# Minibinder mutations against a molybdate transport regulator

The target is the molybdate transport system regulatory protein from Cytophagales, possibly a single domain of it.

Target sequence: MERNVEIRLRHWVFVDEVKFFGPGRYELLEHIAETGSIAQAAKEMGLSYKKAWAMVDALNTLGKGPYVVTQKGGTKGGGTVLTDTAREVMAAYKRLNDKLLAALAEEQELLSLI

Starting binder: SREMLLSIEDFLKKVQSANIDFEEKVKANKGKFSKKDYKKIMEAIDAVGAILDDLYDFVKSLL

Predicted structure:
Amino acid sequence: MERNVEIRLRHWVFVDEVKFFGPGRYELLEHIAETGSIAQAAKEMGLSYKKAWAMVDALNTLGKGPYVVTQKGGTKGGGTVLTDTAREVMAAYKRLNDKLLAALAEEQELLSLI
Amino acid sequence: SREMLLSIEDFLKKVQSANIDFEEKVKANKGKFSKKDYKKIMEAIDAVGAILDDLYDFVKSLL
């Protein structure tokens, strides 16, 4: 029988022993940026409203500055947007993730031994 | 199997979406409930949401 052997990678950034940023919070911020709404982001991810808001609150409370803020709007009546801090963190997280995946692609010794 | 876990994940998203839709309808009709009834319904919605969040997290941890 043929075997599929693969490495699956996920990573989390911890602040003082608390998970601060990882795949779930990255996805949440993507949906907030796309939809302008924490509530709509929750729906798209299958999260309760309470959990989505708790994740945003944790980012805004434990981060160096706010990640998600309400923007006063003109014709659209405002919305929820990401701060520059959030966008910079997401970009850095993605770059780190890409580096890690590239390293896995180059180092296949473990897969050959299993 | 991974295919089975992805299917369960999709199912859980749909169930939570229905719970969210119900939550929105209850909130939109807040004035049609007594304070006591509204509180009880919202507590039930919250409990269902929390259970689904836990199940979703568990399935995601296996993917």

All structures and binding outcomes here are computed predictions, not measurements.

## Arg2 to Val

Binder Arg2, on the first helix, sits near the target's similarly charged Arg8. What happens when it becomes Val?

Prediction: The variant ranks higher and becomes the working design. Val2 makes no lasting target contact, so relief of charge repulsion is the likely benefit.

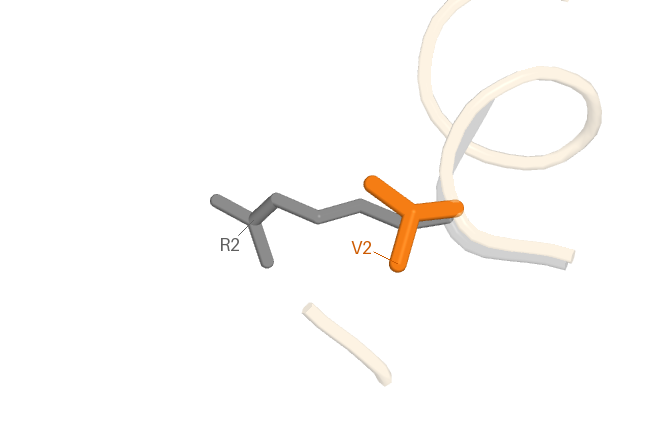
Arg2 to Val, overlaid with the old side chain gray and the new orange; target residues, blue elsewhere, are too distant to appear. In every panel, a dashed line is a polar contact in that particular model; the discussion ignores those that don't recur across predictions.

## Tyr56 to Asn

On the second helix, Tyr56 rests against target Met45 and Gly46. How does the smaller Asn fare?

Prediction: It ranks higher and is kept. Asn56 and binder Lys60 both hydrogen-bond to the backbone of target Met45, which may reward a compact polar neighbor.

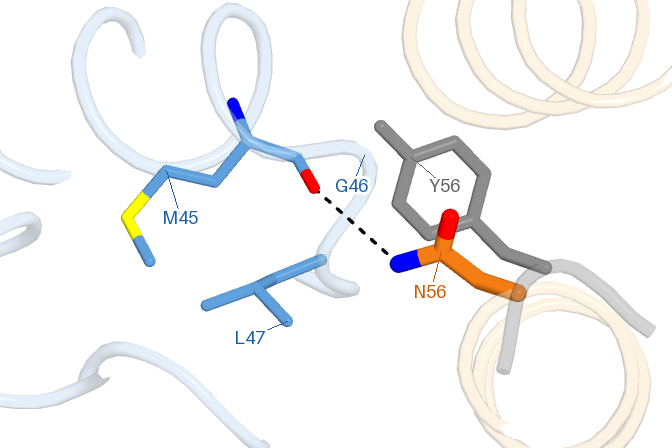
Tyr56 to Asn beside target Met45, Gly46 and Leu47.

## Asn56 to Leu

What if Leu replaces Asn56, which hydrogen-bonds to the target's Met45 backbone?

Prediction: This step ranks lower, so Asn stays. Leu56 touches target Gly46, but its side chain cannot hydrogen-bond, which probably explains the drop.

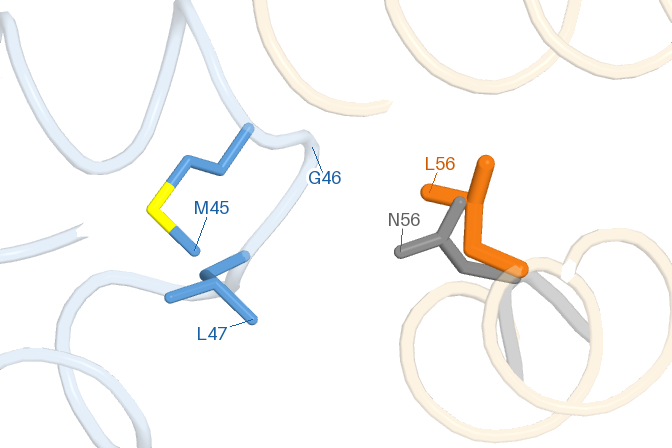
Asn56 to Leu beside target Met45, Gly46 and Leu47.

## Gly49 to His

Gly49, on the binder's second helix, just grazes target Ser48. What does His do here?

Prediction: The design ranks far lower, and Gly stays. No reliable bound arrangement emerges, perhaps because a ring cannot fit so close to the target.

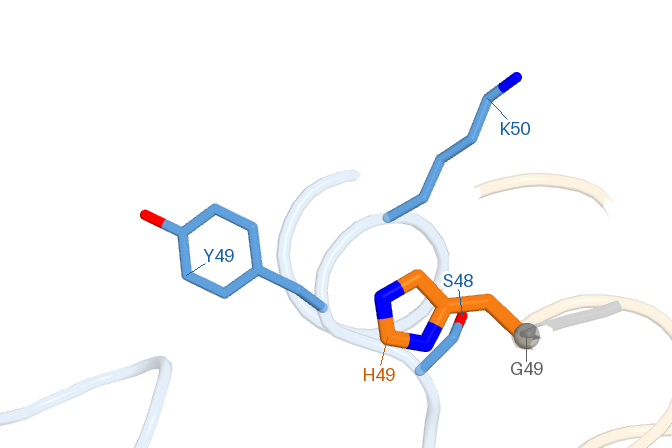
Gly49 to His, overlaid on the earlier pose near target Ser48, Tyr49 and Lys50.

## Ile20 to Phe

Ile20, on the first helix, lies against target Ala42 and Lys43. How does aromatic Phe compare?

Prediction: Phe ranks far lower and is dropped. It meets target Lys43 and Tyr49, but binder Ser17 and Glu23 lose their contacts with those residues, suggesting that the ring disturbs nearby packing.

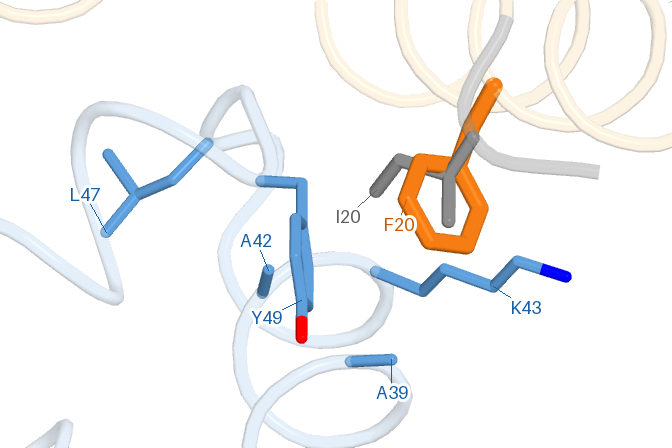
Ile20 to Phe among target Ala42, Lys43 and Tyr49.

## Glu23 to Met

Further along that helix, Glu23 leans on target Tyr49. What follows from making it Met?

Prediction: The mutation ranks higher and joins the working design. Met23 touches the same ring, which plausibly prefers a nonpolar partner. Binder Glu24 gains a salt bridge to target Lys43, while binder Asn56, Lys60 and Leu63 lose hydrogen bonds.

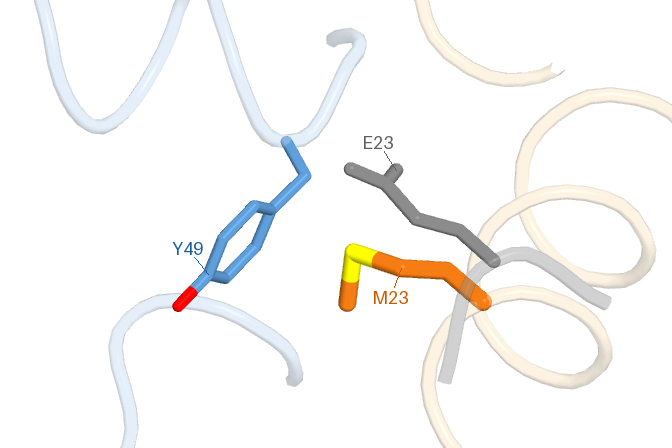
Glu23 to Met beside target Tyr49.

## Ile20 to Tyr and Gly49 to His

Binder Ile20 contacts target Ala42 and Lys43, and binder Gly49 skims target Ser48. What if they become Tyr and His, respectively?

Prediction: The pair ranks far lower and is set aside, with no dependable placement on the target. Both add bulk, though His49 alone already caused a large fall.

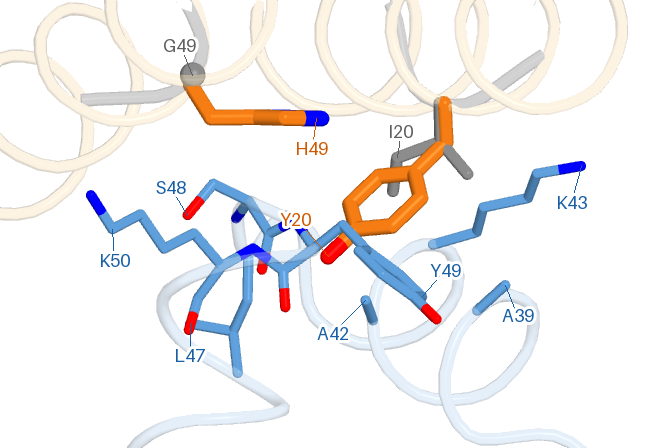
Ile20 to Tyr and Gly49 to His, overlaid on the earlier pose near target Ala42, Lys43 and Ser48.

## Lys13 to Arg and Asp53 to Ser

Binder Lys13 hydrogen-bonds to the target's Glu44 backbone, while binder Asp53 bonds to both backbone and side chain of target Ser48. How do Arg13 and Ser53 fare together?

Prediction: They rank far lower, and neither is kept. The complex is uncertain. Ser may be too short to replace Asp's bonds, but this step cannot separate the two mutations.

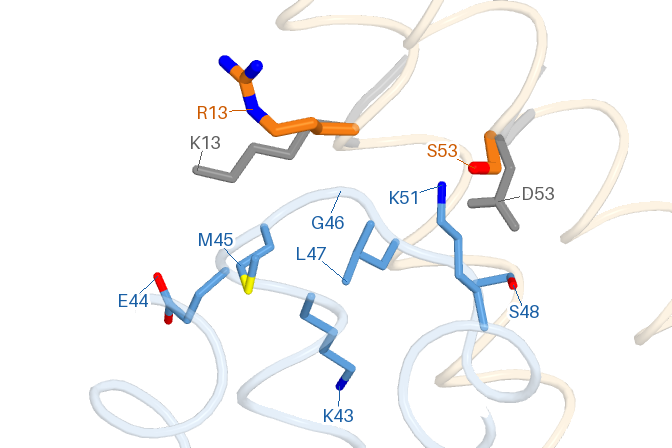
Lys13 to Arg and Asp53 to Ser, overlaid on the earlier pose near target Glu44, Ser48 and Lys51.

## Gln16 to Asn and Asn56 to Met

Binder Gln16 lies along the target's Gly46 to Ser48 loop, and binder Asn56 now only brushes target Met45 and Gly46. What comes of Asn16 with Met56?

Prediction: Together they rank higher, and both carry forward. Asn16 touches target Gly46 and hydrogen-bonds to the Leu47 backbone, while Met56 hardly reaches Gly46. The new bond may help, although neither mutation is tested alone.

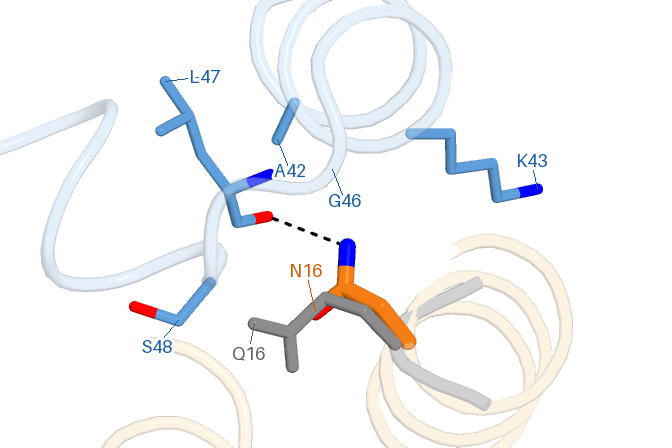
Gln16 to Asn beside target Gly46, Leu47 and Ser48.

## Ile20 to Met

Binder Ile20 now nestles against target Ala39, Ala42 and Lys43. What does flexible Met change?

Prediction: The variant ranks far lower, so Ile remains. Met20 keeps those partners and adds target Tyr49, so the contacts do not explain the loss. Ile's branched shape may matter.

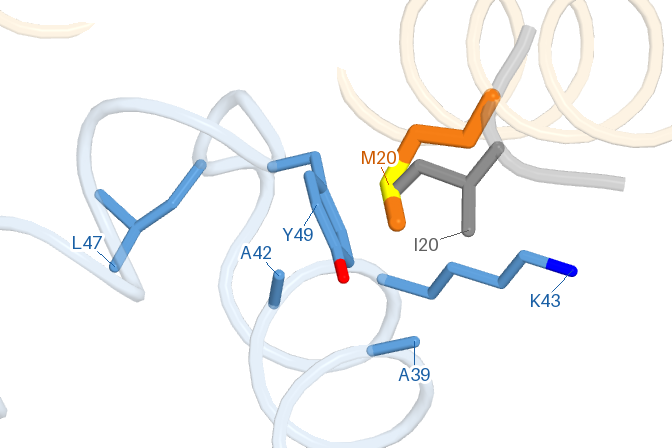
Ile20 to Met among target Ala39, Ala42, Lys43 and Tyr49.

## Asp53 to Thr

Asp53, on the second helix, hydrogen-bonds to target Ser48 and rests against Lys51. How does Thr compare?

Prediction: Thr ranks far lower and is discarded, with no convincing bound structure. A neutral hydroxyl probably cannot replace a carboxylate that accepts hydrogen bonds beside a positive lysine.

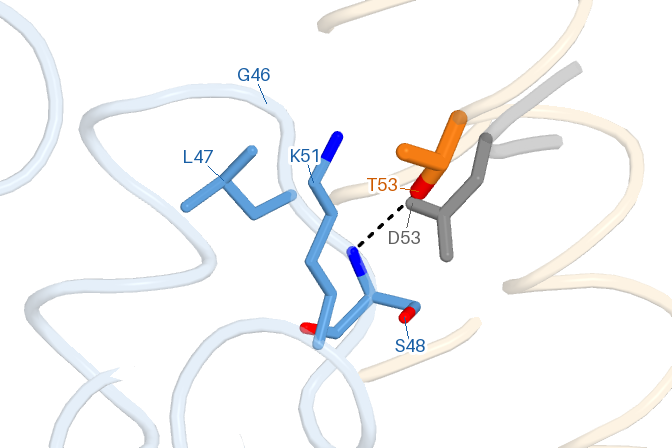
Asp53 to Thr beside target Ser48 and Lys51.

## Lys27 to Phe

Lys27, on the first helix, makes glancing contact with target Tyr49. What if it becomes Phe?

Prediction: The design ranks about the same, and Lys stays. Phe27 finds no consistent target partner, suggesting that this position is peripheral.

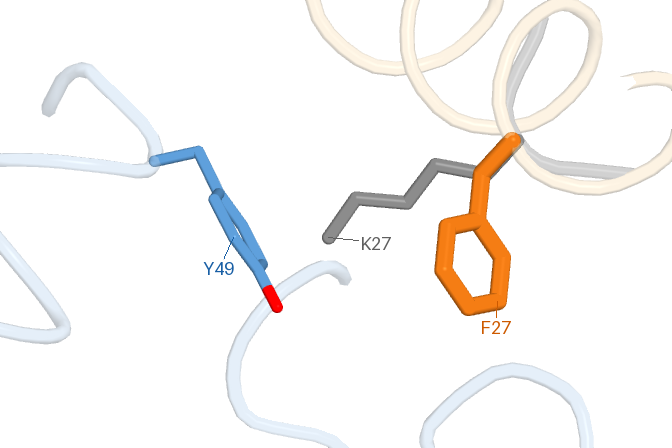
Lys27 to Phe near target Tyr49.

## Gly49 to Ile and Asp53 to Leu

Binder Gly49 lightly touches target Ser48, which binder Asp53 holds through hydrogen bonds. What happens with nonpolar Ile49 and Leu53?

Prediction: This combination ranks far lower and is not adopted. Its placement is unresolved; crowding, lost hydrogen bonds or both could be responsible.

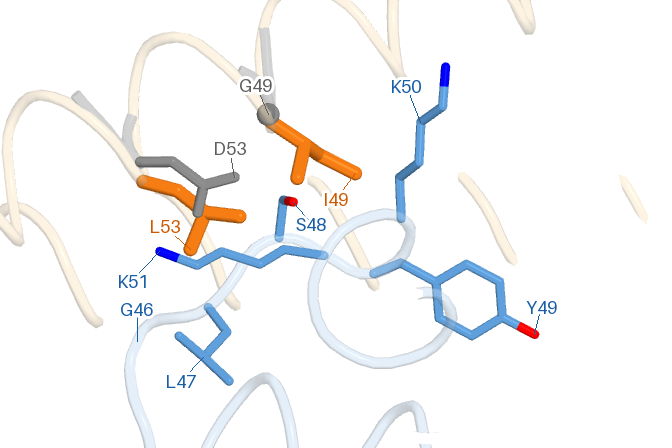
Gly49 to Ile and Asp53 to Leu, overlaid on the earlier pose near target Ser48 and Lys51.

## Ile20 to Asp

Binder Ile20 covers target Ala39, Ala42 and the positively charged Lys43. How does negatively charged Asp fare?

Prediction: Asp ranks far lower, leaving Ile in place. No trustworthy complex forms in the prediction, probably because burying a charge against alanines is costly.

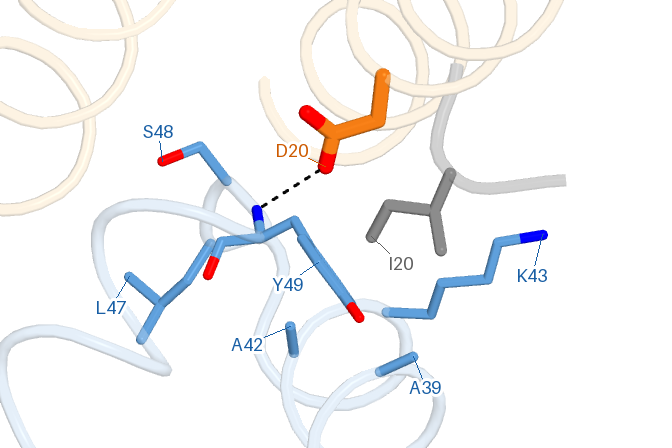
Ile20 to Asp among target Ala39, Ala42 and Lys43.

## Ile20 to Glu

What about the longer Glu in place of binder Ile20, against the same target alanines and lysine?

Prediction: It too ranks far lower and is dropped, without a settled binding geometry. Extra reach apparently does not make up for lost nonpolar packing.

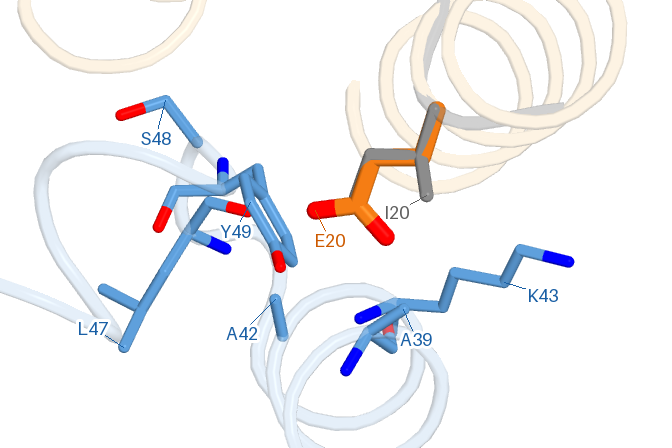
Ile20 to Glu, overlaid on the earlier pose near target Ala39, Ala42 and Lys43.

## Asn16 to Trp and Ile20 to Met

Binder Asn16 bonds to the target's Leu47 backbone, and binder Ile20 sits on target Ala39, Ala42 and Lys43. What do Trp16 and Met20 bring?

Prediction: The pair ranks far lower, cannot be placed reliably and is not kept. Met20 alone was already very costly, so Trp's share is unclear.

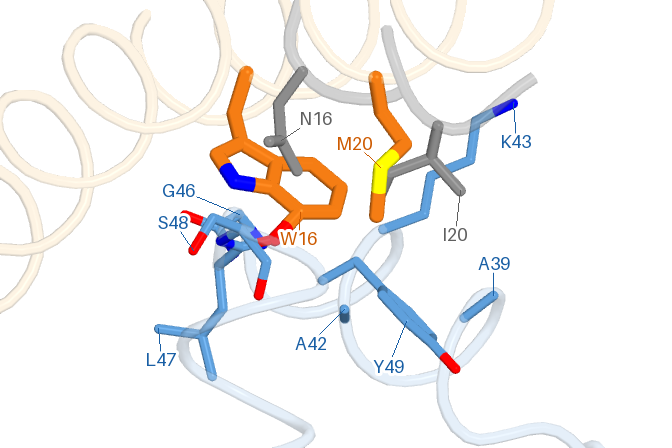
Asn16 to Trp and Ile20 to Met near target Ala42, Lys43 and Leu47.

## Ile51 to Thr

Ile51, on the second helix, has no persistent target contact. Does changing it to Thr matter?

Prediction: The ranking is essentially unchanged, and Ile is retained. Thr51 also stays clear of the target, which likely explains the indifference.

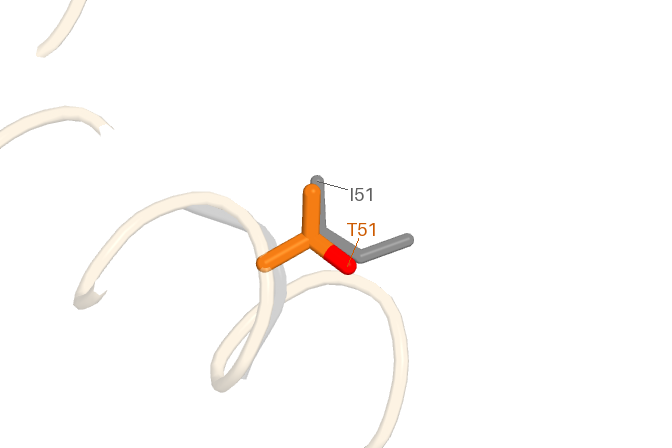
Ile51 to Thr, with no target residue near enough to show.

## Asn16 to Asp

Binder Asn16 touches target Gly46 and bonds to the Leu47 backbone. How does the similarly shaped Asp compare?

Prediction: This step ranks far lower, so Asn stays. The bound arrangement is doubtful. Asp lacks Asn's hydrogen-bond donor, and its charge may be unwelcome beside backbone carbonyls.

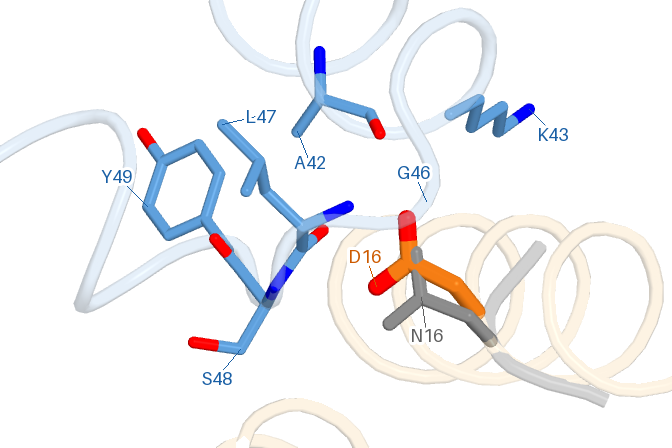
Asn16 to Asp, overlaid on the earlier pose near target Gly46, Leu47 and Ser48.

## What does this target want from a binder?

The best design carries Arg2 to Val, Gln16 to Asn, Glu23 to Met and Tyr56 to Met. It ranks far higher than the start, with a confidently predicted interface.

Final binder: SVEMLLSIEDFLKKVNSANIDFMEKVKANKGKFSKKDYKKIMEAIDAVGAILDDLMDFVKSLL

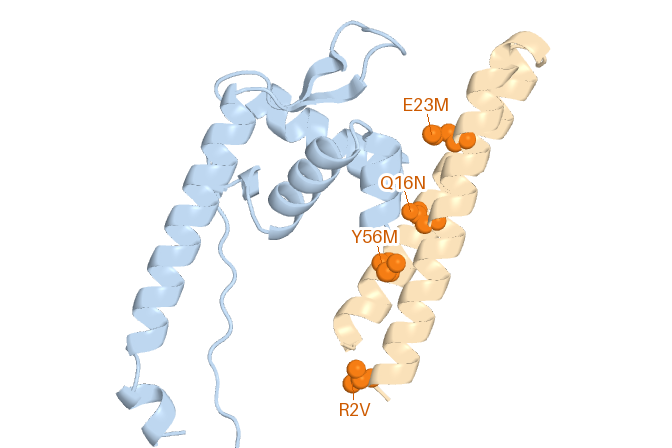
The final complex, with the target pale blue, the binder pale orange and side chains changed from the start as orange spheres.

On the binder's first helix, the predictions favor branched, nonpolar Ile20 against target Ala39, Ala42 and Lys43, Met23 against target Tyr49, and the neutral amide of Asn16 at the target loop. On the second, they favor tiny Gly49 and the Asp53 carboxylate beside target Ser48. Binder Asp21 and Asp57 form salt bridges with target Lys43 and Lys51, respectively, though neither is varied.

The predictions disfavor aromatic, acidic or Met side chains at binder position 20, Asp at 16, bulk at 49, replacing Asp53, and probably positive charge near target Arg8.